# Interface mutations in a nanobody against a bacterial ribosomal-protein-alanine N-acetyltransferase

## The starting design and how it sits

The target is a bacterial ribosomal-protein-alanine N-acetyltransferase, an enzyme that acetylates the N-terminal alanine of a ribosomal protein. The binder is a nanobody, and both chains are numbered sequentially from their first residue.

Target sequence: MVIRETERLVLRELAPGDAVELFRIYSDPEVMRFMGAGPVSVEQERAGIESHIQNSYARHGYGLWGVVERESGTLIGRCGLLSCELHARAETEISYLLDRPYWRQGYASEACRAIMSMAFDELRLPRLLAFVAPANVASRRVAERLGCRQIGEAQYKQFGVVELFEGLRVEG

Starting binder sequence: QVQLQESGGGLVQPGGSLRLSCAASGTVIVYNSMGWYRQAPGKERELVASISATGFIDYAESVEGRFTISRDNVKNTLYLQMNSLKPEDTAMYYCRDITSDSWGQGTQVTVSS

Structure prediction before any mutation:
Amino acid sequence: MVIRETERLVLRELAPGDAVELFRIYSDPEVMRFMGAGPVSVEQERAGIESHIQNSYARHGYGLWGVVERESGTLIGRCGLLSCELHARAETEISYLLDRPYWRQGYASEACRAIMSMAFDELRLPRLLAFVAPANVASRRVAERLGCRQIGEAQYKQFGVVELFEGLRVEG
Amino acid sequence: QVQLQESGGGLVQPGGSLRLSCAASGTVIVYNSMGWYRQAPGKERELVASISATGFIDYAESVEGRFTISRDNVKNTLYLQMNSLKPEDTAMYYCRDITSDSWGQGTQVTVSS
């Protein structure tokens, strides 16, 4: 199902067949530099997508969506909204991951801007959180371009302390 | 159906350690936010630790520095390493898949001299 279209992108629900291309993207160590361990096989990725359809899309109306370059039809990554908790309160994290050839072309900002618009205007979420490793300058710039503000620090797996950003609904 | 099975609870002396495990089926936790919660008798259930799908970790103040949450994507299992246990850590401990809002049955931890 198509979720949003932008100037250059189609954001759509993942399907089990996307597992092969997503696993290939996750196999690039530079793409995963600031991420935890990904799936260990195409089969695990496929099972993860099937579980995500049932446990996130169907339950919340949101999740990780495929980022497709409109002109080529190529799946170039995934982005979206993930349930989490902070200080015992339900929260929603915005996250993106793109295949390396598509970096530094504004695709991350373009995708995330569409997702934030949906999150606030349609899903009526009160805020979004983003977690950025200190060395991940590109993701910090994306968060800042989206109007997110750093509100503190948080613990993140093997990377230790990370920067915690908050995106708020603009009243208006 | 999501099923979560906790194990590793028991009786331990103050200052001791336990490791809780939560084996998951019907879900693949690599995509999920997961958490450990506890409920002492006569008290409300409270968050102990959570780990988001992307790896953000949050601890209750009362356990920070003593407890460590982790997960093993190969075994599809969530862990809670509990060190320097105190009598006030006595509770039933529950695993939760935050993404699907599914709960395990719990495992008892009792810290007494």
């Amino acid at each position: 199902m198509v979720i949003r279209e932008t100037e250059r992108l189609v954001l759509r629900e993942l399907a089990p067949g996307d597992a092969v291309e997503l696993f290939r993207i996750y196999s690039d160590p530079e793409v995963m530099r600031f991420m935890g361990a990904g799936p260990v096989s195409v089969e695990q990725e496929r099972a993860g997508i099937e579980s995500h359809i049932q446990n996130s899309y169907a339950r919340h109306g949101y999740g990780l969506w495929g980022v497709v370059e409109r002109e080529s039809g190529t799946l170039i990554g995934r982005c979206g909204l993930l349930s989490c908790e902070l200080h015992a309160r339900a929260e929603t994290e915005i996250s993106y991951l793109l295949d390396r050839p598509y970096w530094r072309q504004g695709y991350a900002s373009e995708a995330c801007r569409a997702i934030m618009s949906m999150a606030f205007d349609e899903l009526r979420l009160p805020r979004l959180l983003a977690f950025v490793a200190p060395a991940n300058v590109a993701s910090r710039r994306v968060a800042e371009r989206l109007g997110c503000r750093q509100i503190g620090e948080a613990q993140y797996k093997q990377f230790g302390v990370v920067e915690l950003f908050e995106g708020l609904r603009v009243e208006g | 159906q999501v099923q979560l099975q906790e194990s590793g609870g028991g009786l331990v002396q103050p200052g001791g350690s336990l490791r809780l495990s939560c084996a998951a089926s019907g879900t693949v936790i690599v995509y999920n936010s997961m958490g450990w919660y506890r409920q002492a008798p006569g008290k409300e259930r409270e968050l102990v630790a959570s780990i988001s799908a992307t790896g953000f970790i949050d601890y209750a103040e009362s356990v920070e520095g003593r407890f460590t949450i982790s997960r093993d994507n190969v075994k599809n299992t969530l862990y809670l390493q509990m060190n320097s246990l105190k009598p006030e850590d006595t509770a039933m401990y529950y695993c939760r898949d935050i993404t699907s809002d599914s709960w395990g049955q719990g495992t008892q931890v009792t810290v007494s001299s």

Every structure and every binding outcome below is computed; nothing has been measured in the laboratory.

In the predicted complex, CDR1 of the binder lies against target helical residues, with T27 hydrogen-bonded to S51, V28 against Q44, A47 and G48, and Y31 on E45 and G48. CDR2 covers target strands and a nearby loop: T54 reaches M35 and E93, F56 sits among L86, F131, A154 and Y156, and I57 pairs through its backbone with Q155. In CDR3, R96 forms a salt bridge with target E85, and D101 forms one with target R59. The target surface is therefore mixed, with acidic residues (E45, E85, E93), basic ones (R59, K157) and greasy or aromatic patches.

Each variant is compared with the parent sequence, meaning the best design so far.

## S50D and S100H

This variant combines S to D at position 50 (CDR2) with S to H at position 100 (CDR3). In the parent sequence, S50 only grazes target E85, while S100 rests on target N55 and its backbone hydrogen-bonds to R59.

The pair is predicted to be strongly harmful, and the parent sequence is kept. D50 now sits near E85, acid beside acid, and H100 hydrogen-bonds to N55 but loses the backbone link to R59. Charge repulsion at E85 is a plausible contributor, though the two mutations are not separated.

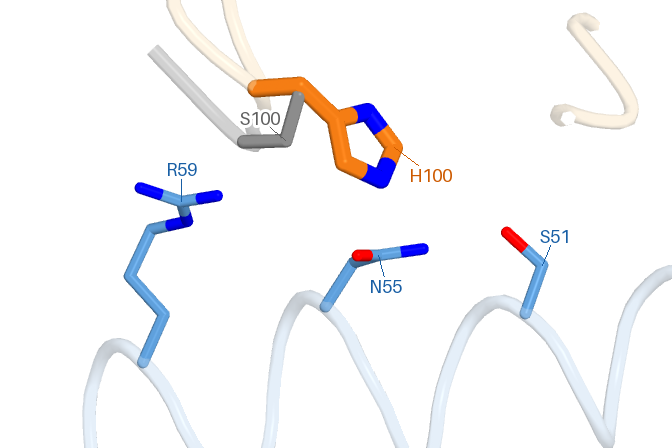
S100H beside target residues S51, N55 and R59, with the old side chain in gray, the new one in orange and the target in blue. Throughout, dashed lines are the polar contacts of just the one model drawn; only those that persist from model to model count as bonds in the text.

## T54Y and F56Y

Two CDR2 residues become tyrosine. T54 contacts target M35, hydrogen-bonds to E93 and makes a backbone hydrogen bond to Y156; F56 fills a patch formed by L86, F131, A154 and Y156.

The calculation disfavors this variant, so the parent sequence stands. Y54 keeps M35 and gains R78 but gives up E93 and Y156. Y56 holds F131 and Y156, adds V162, and leaves L86 and A154. Losing the polar contact with E93 may be part of the cost, but either mutation could be responsible.

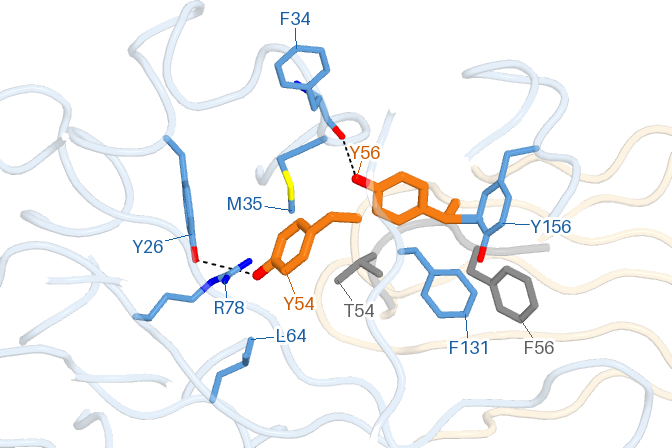
T54Y and F56Y near target residues M35, R78, F131 and Y156.

## D58N and S100P

At position 58 (CDR2), D becomes N; at position 100, S becomes P. D58 lies against target L86 and H87 and hydrogen-bonds to the backbone of H87. S100 has the contacts with N55 and R59 described above.

The pair is expected to be roughly neutral, and the parent sequence is unchanged. N58 shifts its contact to Y156, while P100 still touches N55, also rests on R59 and retains the backbone hydrogen bond there. The preserved CDR3 contacts may help explain why little changes.

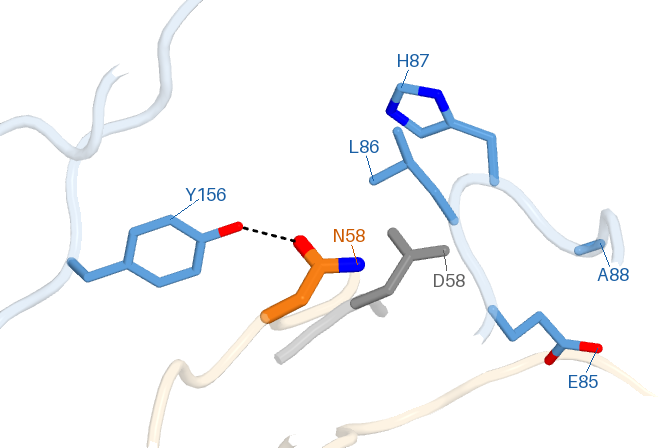
D58N near target residues L86, H87 and Y156.

## R96T and T99A

Both mutations are in CDR3. R96 forms the salt bridge with target E85, and T99 makes a backbone hydrogen bond to target H60.

The predicted effect is negative, and neither mutation is carried forward. T96 has no lasting contact with the target, whereas A99 keeps its backbone hydrogen bond. Loss of the charge pair with E85 is the likelier reason, although T99A is not tested alone.

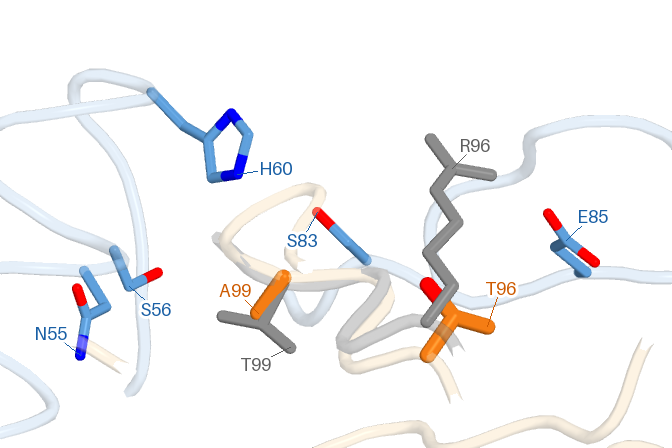
R96T and T99A beside target residues E85 and H60.

## V28F and F56L

Position 28 (CDR1) goes from V to F and position 56 from F to L. V28 touches target Q44, A47 and G48; F56 occupies the patch of L86, F131, A154 and Y156.

This variant is expected to hurt, leaving the parent sequence in place. F28 meets the same three residues as V28, and L56 stays on L86, F131 and Y156 but loses A154. Leucine is smaller than phenylalanine and has no ring, which may suit this aromatic patch less well; the contribution of V28F remains unknown.

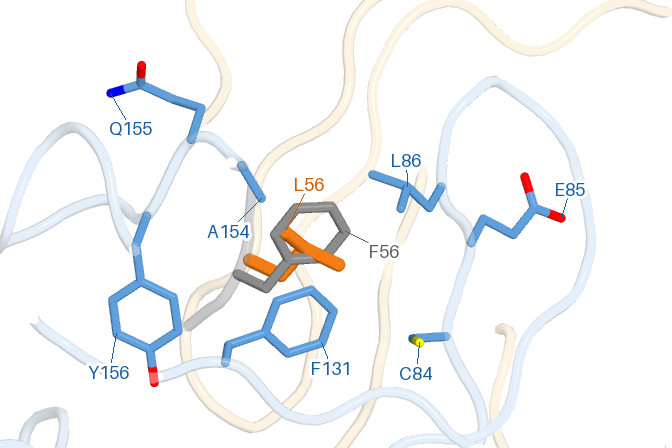
F56L against target residues L86, F131, A154 and Y156.

## Y31F

Y to F at position 31 in CDR1 removes only a hydroxyl group. Y31 hydrogen-bonds to target E45 and rests on E45 and G48.

The mutation is predicted to be harmless, with no gain to justify replacing the parent sequence. F31 turns instead to Y26, M32 and P39. These greasy contacts may make up for the lost hydrogen bond.

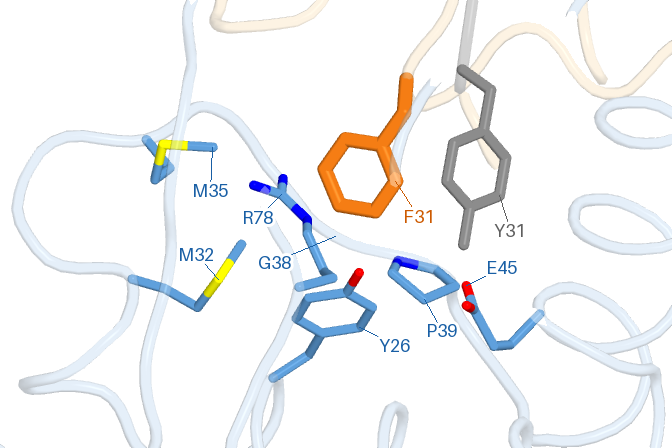
Y31F near target residues Y26, M32, P39 and E45.

## I57L

Position 57 in CDR2 changes from I to L, two side chains of equal size and similar greasiness. I57 pairs backbone to backbone with target Q155 and also touches K157.

The calculation finds no real difference, and the parent sequence stays. L57 keeps the backbone pairing and both contacts, adding Y156. So conservative a swap would be expected to matter little.

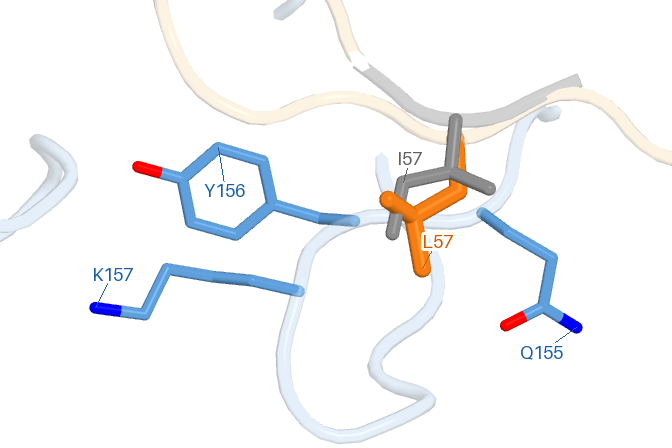
I57L alongside target residues Q155, Y156 and K157.

## D58P and S100N

Here D58 becomes P and S100 becomes N. As before, D58 contacts L86 and H87 and hydrogen-bonds to the H87 backbone, while S100 touches N55 and R59.

The pair is disfavored by the calculation and is not adopted. P58 makes only fleeting contact with E85 and Q155, and the neighboring backbone pairing between I57 and Q155 disappears. N100 retains both of the contacts S100 had. Proline cannot replace the polar side chain of aspartate, a possible reason, but the pair leaves the blame unassigned.

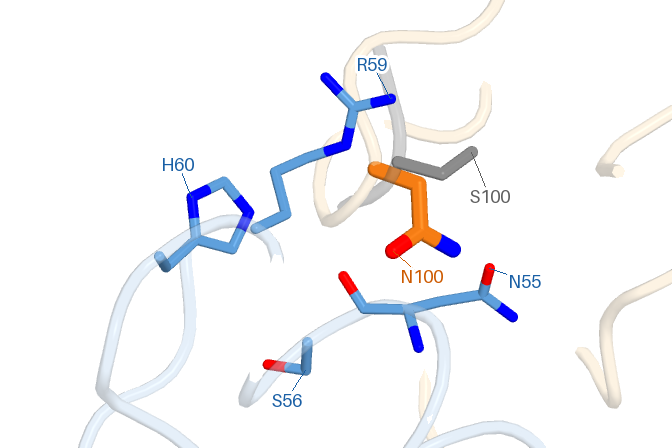
S100N near target residues N55 and R59.

## Y31L and S100T

Y31 becomes L and S100 becomes T. Y31 hydrogen-bonds to target E45 and covers G48; S100 contacts N55 and, through its backbone, R59.

The predicted effect is negative, and the parent sequence is retained. L31 scarcely meets E45, T100 keeps N55 but not the R59 bond, and T27 loses its hydrogen bond to S51. Leucine lacks both the ring and the hydroxyl of tyrosine, which probably weakens this corner, though S100T may contribute.

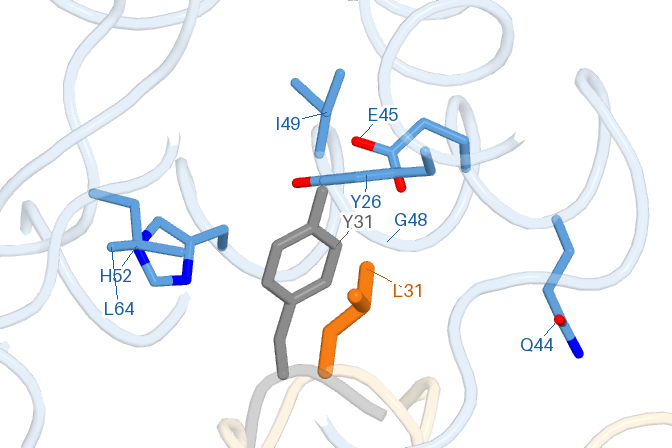
Y31L near target residues E45, G48 and H52.

## S100N

This variant tests S to N at position 100 by itself. S100 sits against target N55, with a backbone hydrogen bond to R59.

Even alone, the mutation is predicted to be harmful, and serine stays in the parent sequence. N100 preserves both contacts, so the contacts do not explain the result.

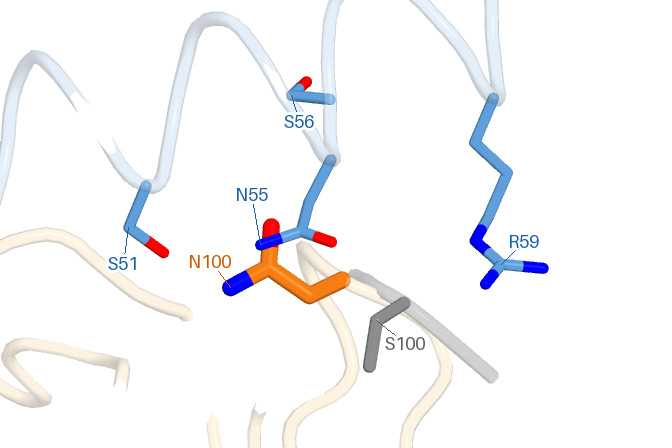
S100N beside target residues N55 and R59.

## S33D and A53L

The mutations are S to D at position 33 (CDR1) and A to L at position 53 (CDR2). S33 hydrogen-bonds to the backbone of target S83 and touches C84; A53 rests on L82.

This combination is expected to hurt, and the parent sequence remains. D33 still touches C84 but comes close to E93, and L53 still meets L82. T54 also loses its contacts with E93. Placing an acid near E93 is a reasonable suspect, without excluding the larger side chain at position 53.

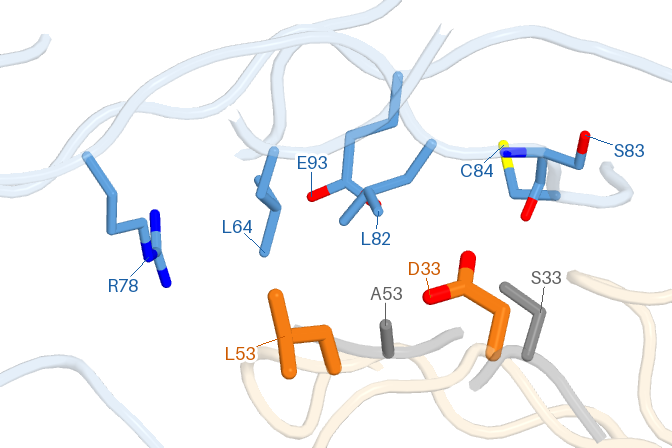
S33D and A53L near target residues L82, S83, C84 and E93.

## S52E

S to E at position 52 in CDR2 replaces a small polar side chain with a longer, acidic one. S52 hydrogen-bonds to target E93.

The calculation disfavors the mutation, which is left out of the parent sequence. E52 now lies near E93 with the same charge, and contacts from A53 to L82 and from T54 to E93 are lost. Repulsion between the two acids is the simplest explanation.

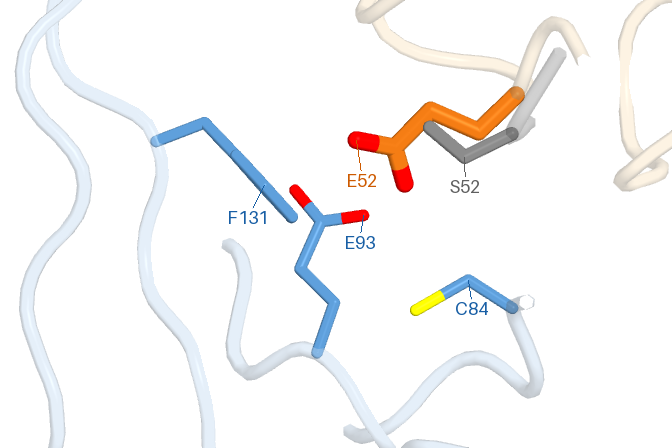
S52E facing target residue E93, with C84 and F131 nearby.

## I98V

In CDR3, I to V at position 98 trims a greasy side chain slightly. I98 rests on target E85.

The mutation is predicted to be neutral, and the parent sequence does not change. V98 keeps the E85 contact, while S33 loses its hydrogen bond to the S83 backbone. The close similarity of the two side chains fits the small effect.

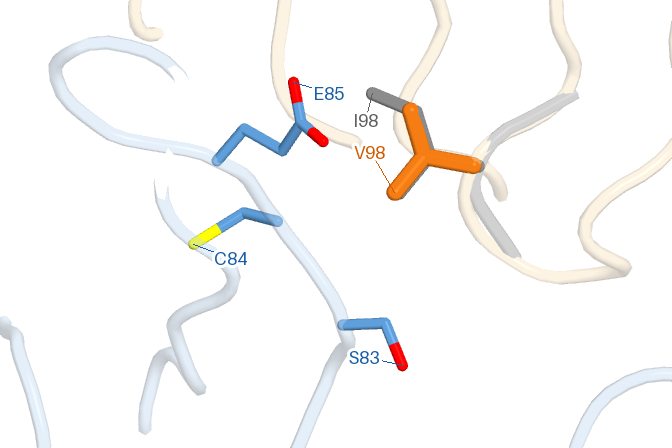
I98V near target residues S83, C84 and E85.

## G55D

G to D at position 55 in CDR2 introduces a charged side chain where there was none. G55 comes only marginally near target Q155, Y156 and K157.

The mutation is favored by the calculation, and G55D enters the parent sequence. D55 touches G36 and K157, hydrogen-bonds to the backbone of A37 and pairs backbone to backbone with K157. An acid beside a basic lysine is a likely source of the gain, despite lost hydrogen bonds from T54 to Y156 and from N73 to A37.

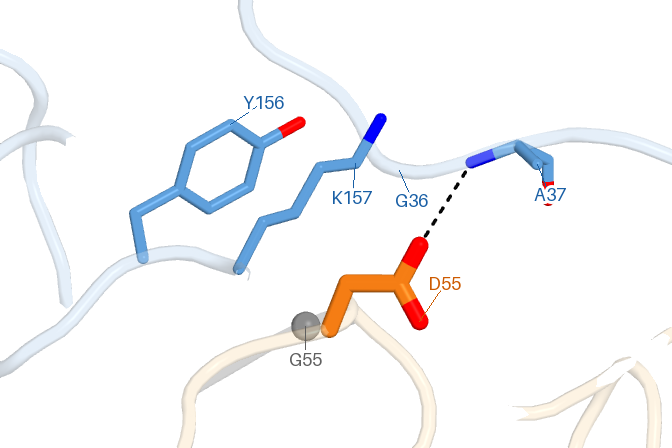
G55D near target residues G36, A37, Y156 and K157.

## V30I and D101E

Position 30 (CDR1) changes from V to I and position 101 (CDR3) from D to E. V30 makes slight contact with target A37, G38 and P39; D101 holds a salt bridge with R59.

The pair is predicted to be helpful, and both mutations are carried forward. I30 settles on P39, while E101 keeps the salt bridge and also rests on R59 and H60. Both side chains are longer by one carbon, which may allow fuller contact, but their shares of the gain are not resolved.

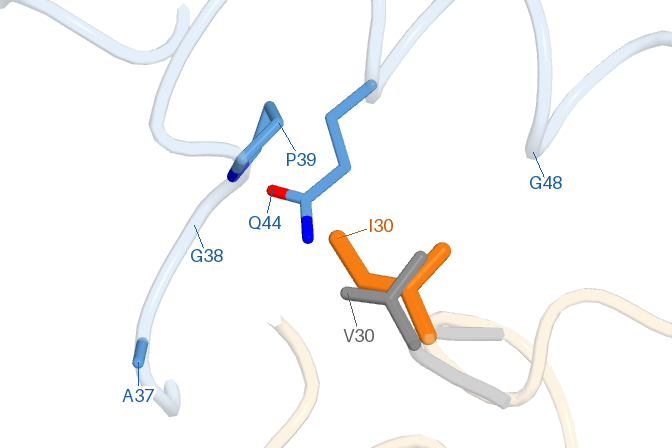
V30I near target residues A37, G38, P39 and G48.

## N32D and S33A

Two adjacent CDR1 residues change, N to D at position 32 and S to A at position 33. N32 has no stable target contact; S33 hydrogen-bonds to the S83 backbone and touches C84.

The predicted effect is positive, and both mutations join the parent sequence. D32 hydrogen-bonds to N55, whereas A33 only skims S83 and C84. The new polar contact at N55 may outweigh the one lost at S83, although the pair is not split.

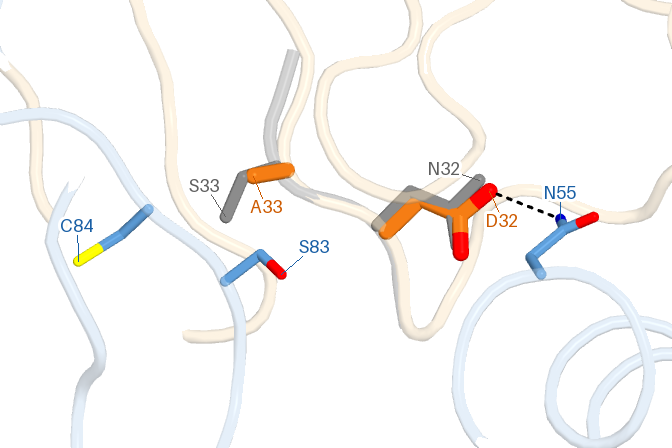
N32D and S33A near target residues N55, S83 and C84.

## D32Y

D to Y at position 32 exchanges a compact acid for a large aromatic residue. D32 hydrogen-bonds to target N55.

The mutation is expected to hurt badly, and the parent sequence keeps D32. Y32 forms hydrogen bonds to G48, S51 and H52, but the N55 bonds of both position 32 and T27 are lost. The new contacts look ample, so the contact pattern does not account for the size of the drop.

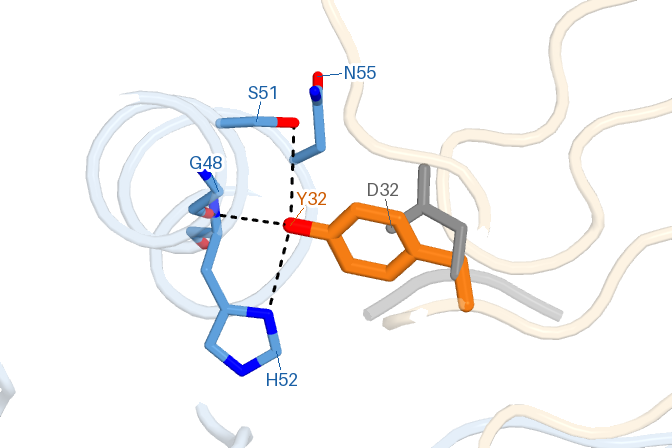
D32Y near target residues G48, S51, H52 and N55.

## A53S and F56W

In CDR2, A53 becomes S and F56 becomes W. A53 rests on target L82; F56 now lies against E93, F131, Y156 and V162.

The calculation rates this variant about equal to the parent sequence, which therefore stands. S53 hardly touches L82, while W56 covers C84, L86 and F131 and hydrogen-bonds to E93. In CDR3, R96 loses its salt bridge with E85. Tryptophan's large aromatic surface may offset some of these losses.

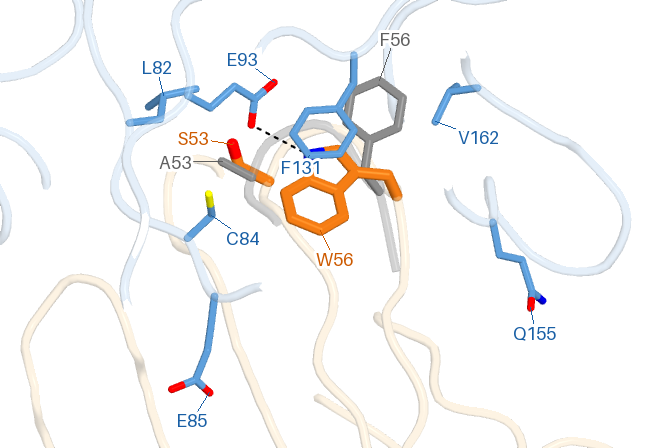
A53S and F56W near target residues L82, L86, E93 and F131.

## The final design

The best design carries V30I, N32D, S33A, G55D and D101E, and is predicted to bind far better than the starting design.

Final binder sequence: QVQLQESGGGLVQPGGSLRLSCAASGTVIIYDAMGWYRQAPGKERELVASISATDFIDYAESVEGRFTISRDNVKNTLYLQMNSLKPEDTAMYYCRDITSESWGQGTQVTVSS

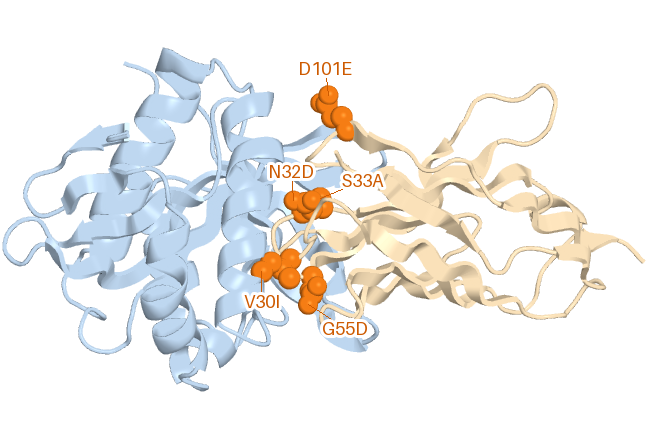
The whole final complex, with the target in pale blue, the binder in pale orange and the mutated side chains as orange spheres.

## What this target wants from a binder

The predictions favor matching charge to each part of the surface. Near target E85 and E93, binder positions 50 and 52 are best left without an acid: S52E is harmful alone, and S50D and S33D appear in harmful pairs. R96 suits E85, though its loss is tested only alongside T99A. Acids fit elsewhere, with D55 beside K157, E101 on R59 and D32 at N55. Of these, only G55D is shown to help by itself, while D32Y shows that tyrosine is a poor substitute at position 32.

Position 56 appears to want a broad aromatic side chain on the F131 patch: phenylalanine serves well and tryptophan is tolerated alongside A53S, while tyrosine and leucine occur only in harmful pairs. At position 31, tyrosine and phenylalanine perform alike, and leucine falls in a harmful pair. Positions 57 and 98 accept similar greasy residues.

At position 100, serine is the safe choice. Asparagine hurts alone for no visible reason, and proline is tolerated with D58N. At position 58, proline is best avoided, with the caution that it was tried only beside the harmful S100N. More contacts do not guarantee a better prediction, as D32Y shows.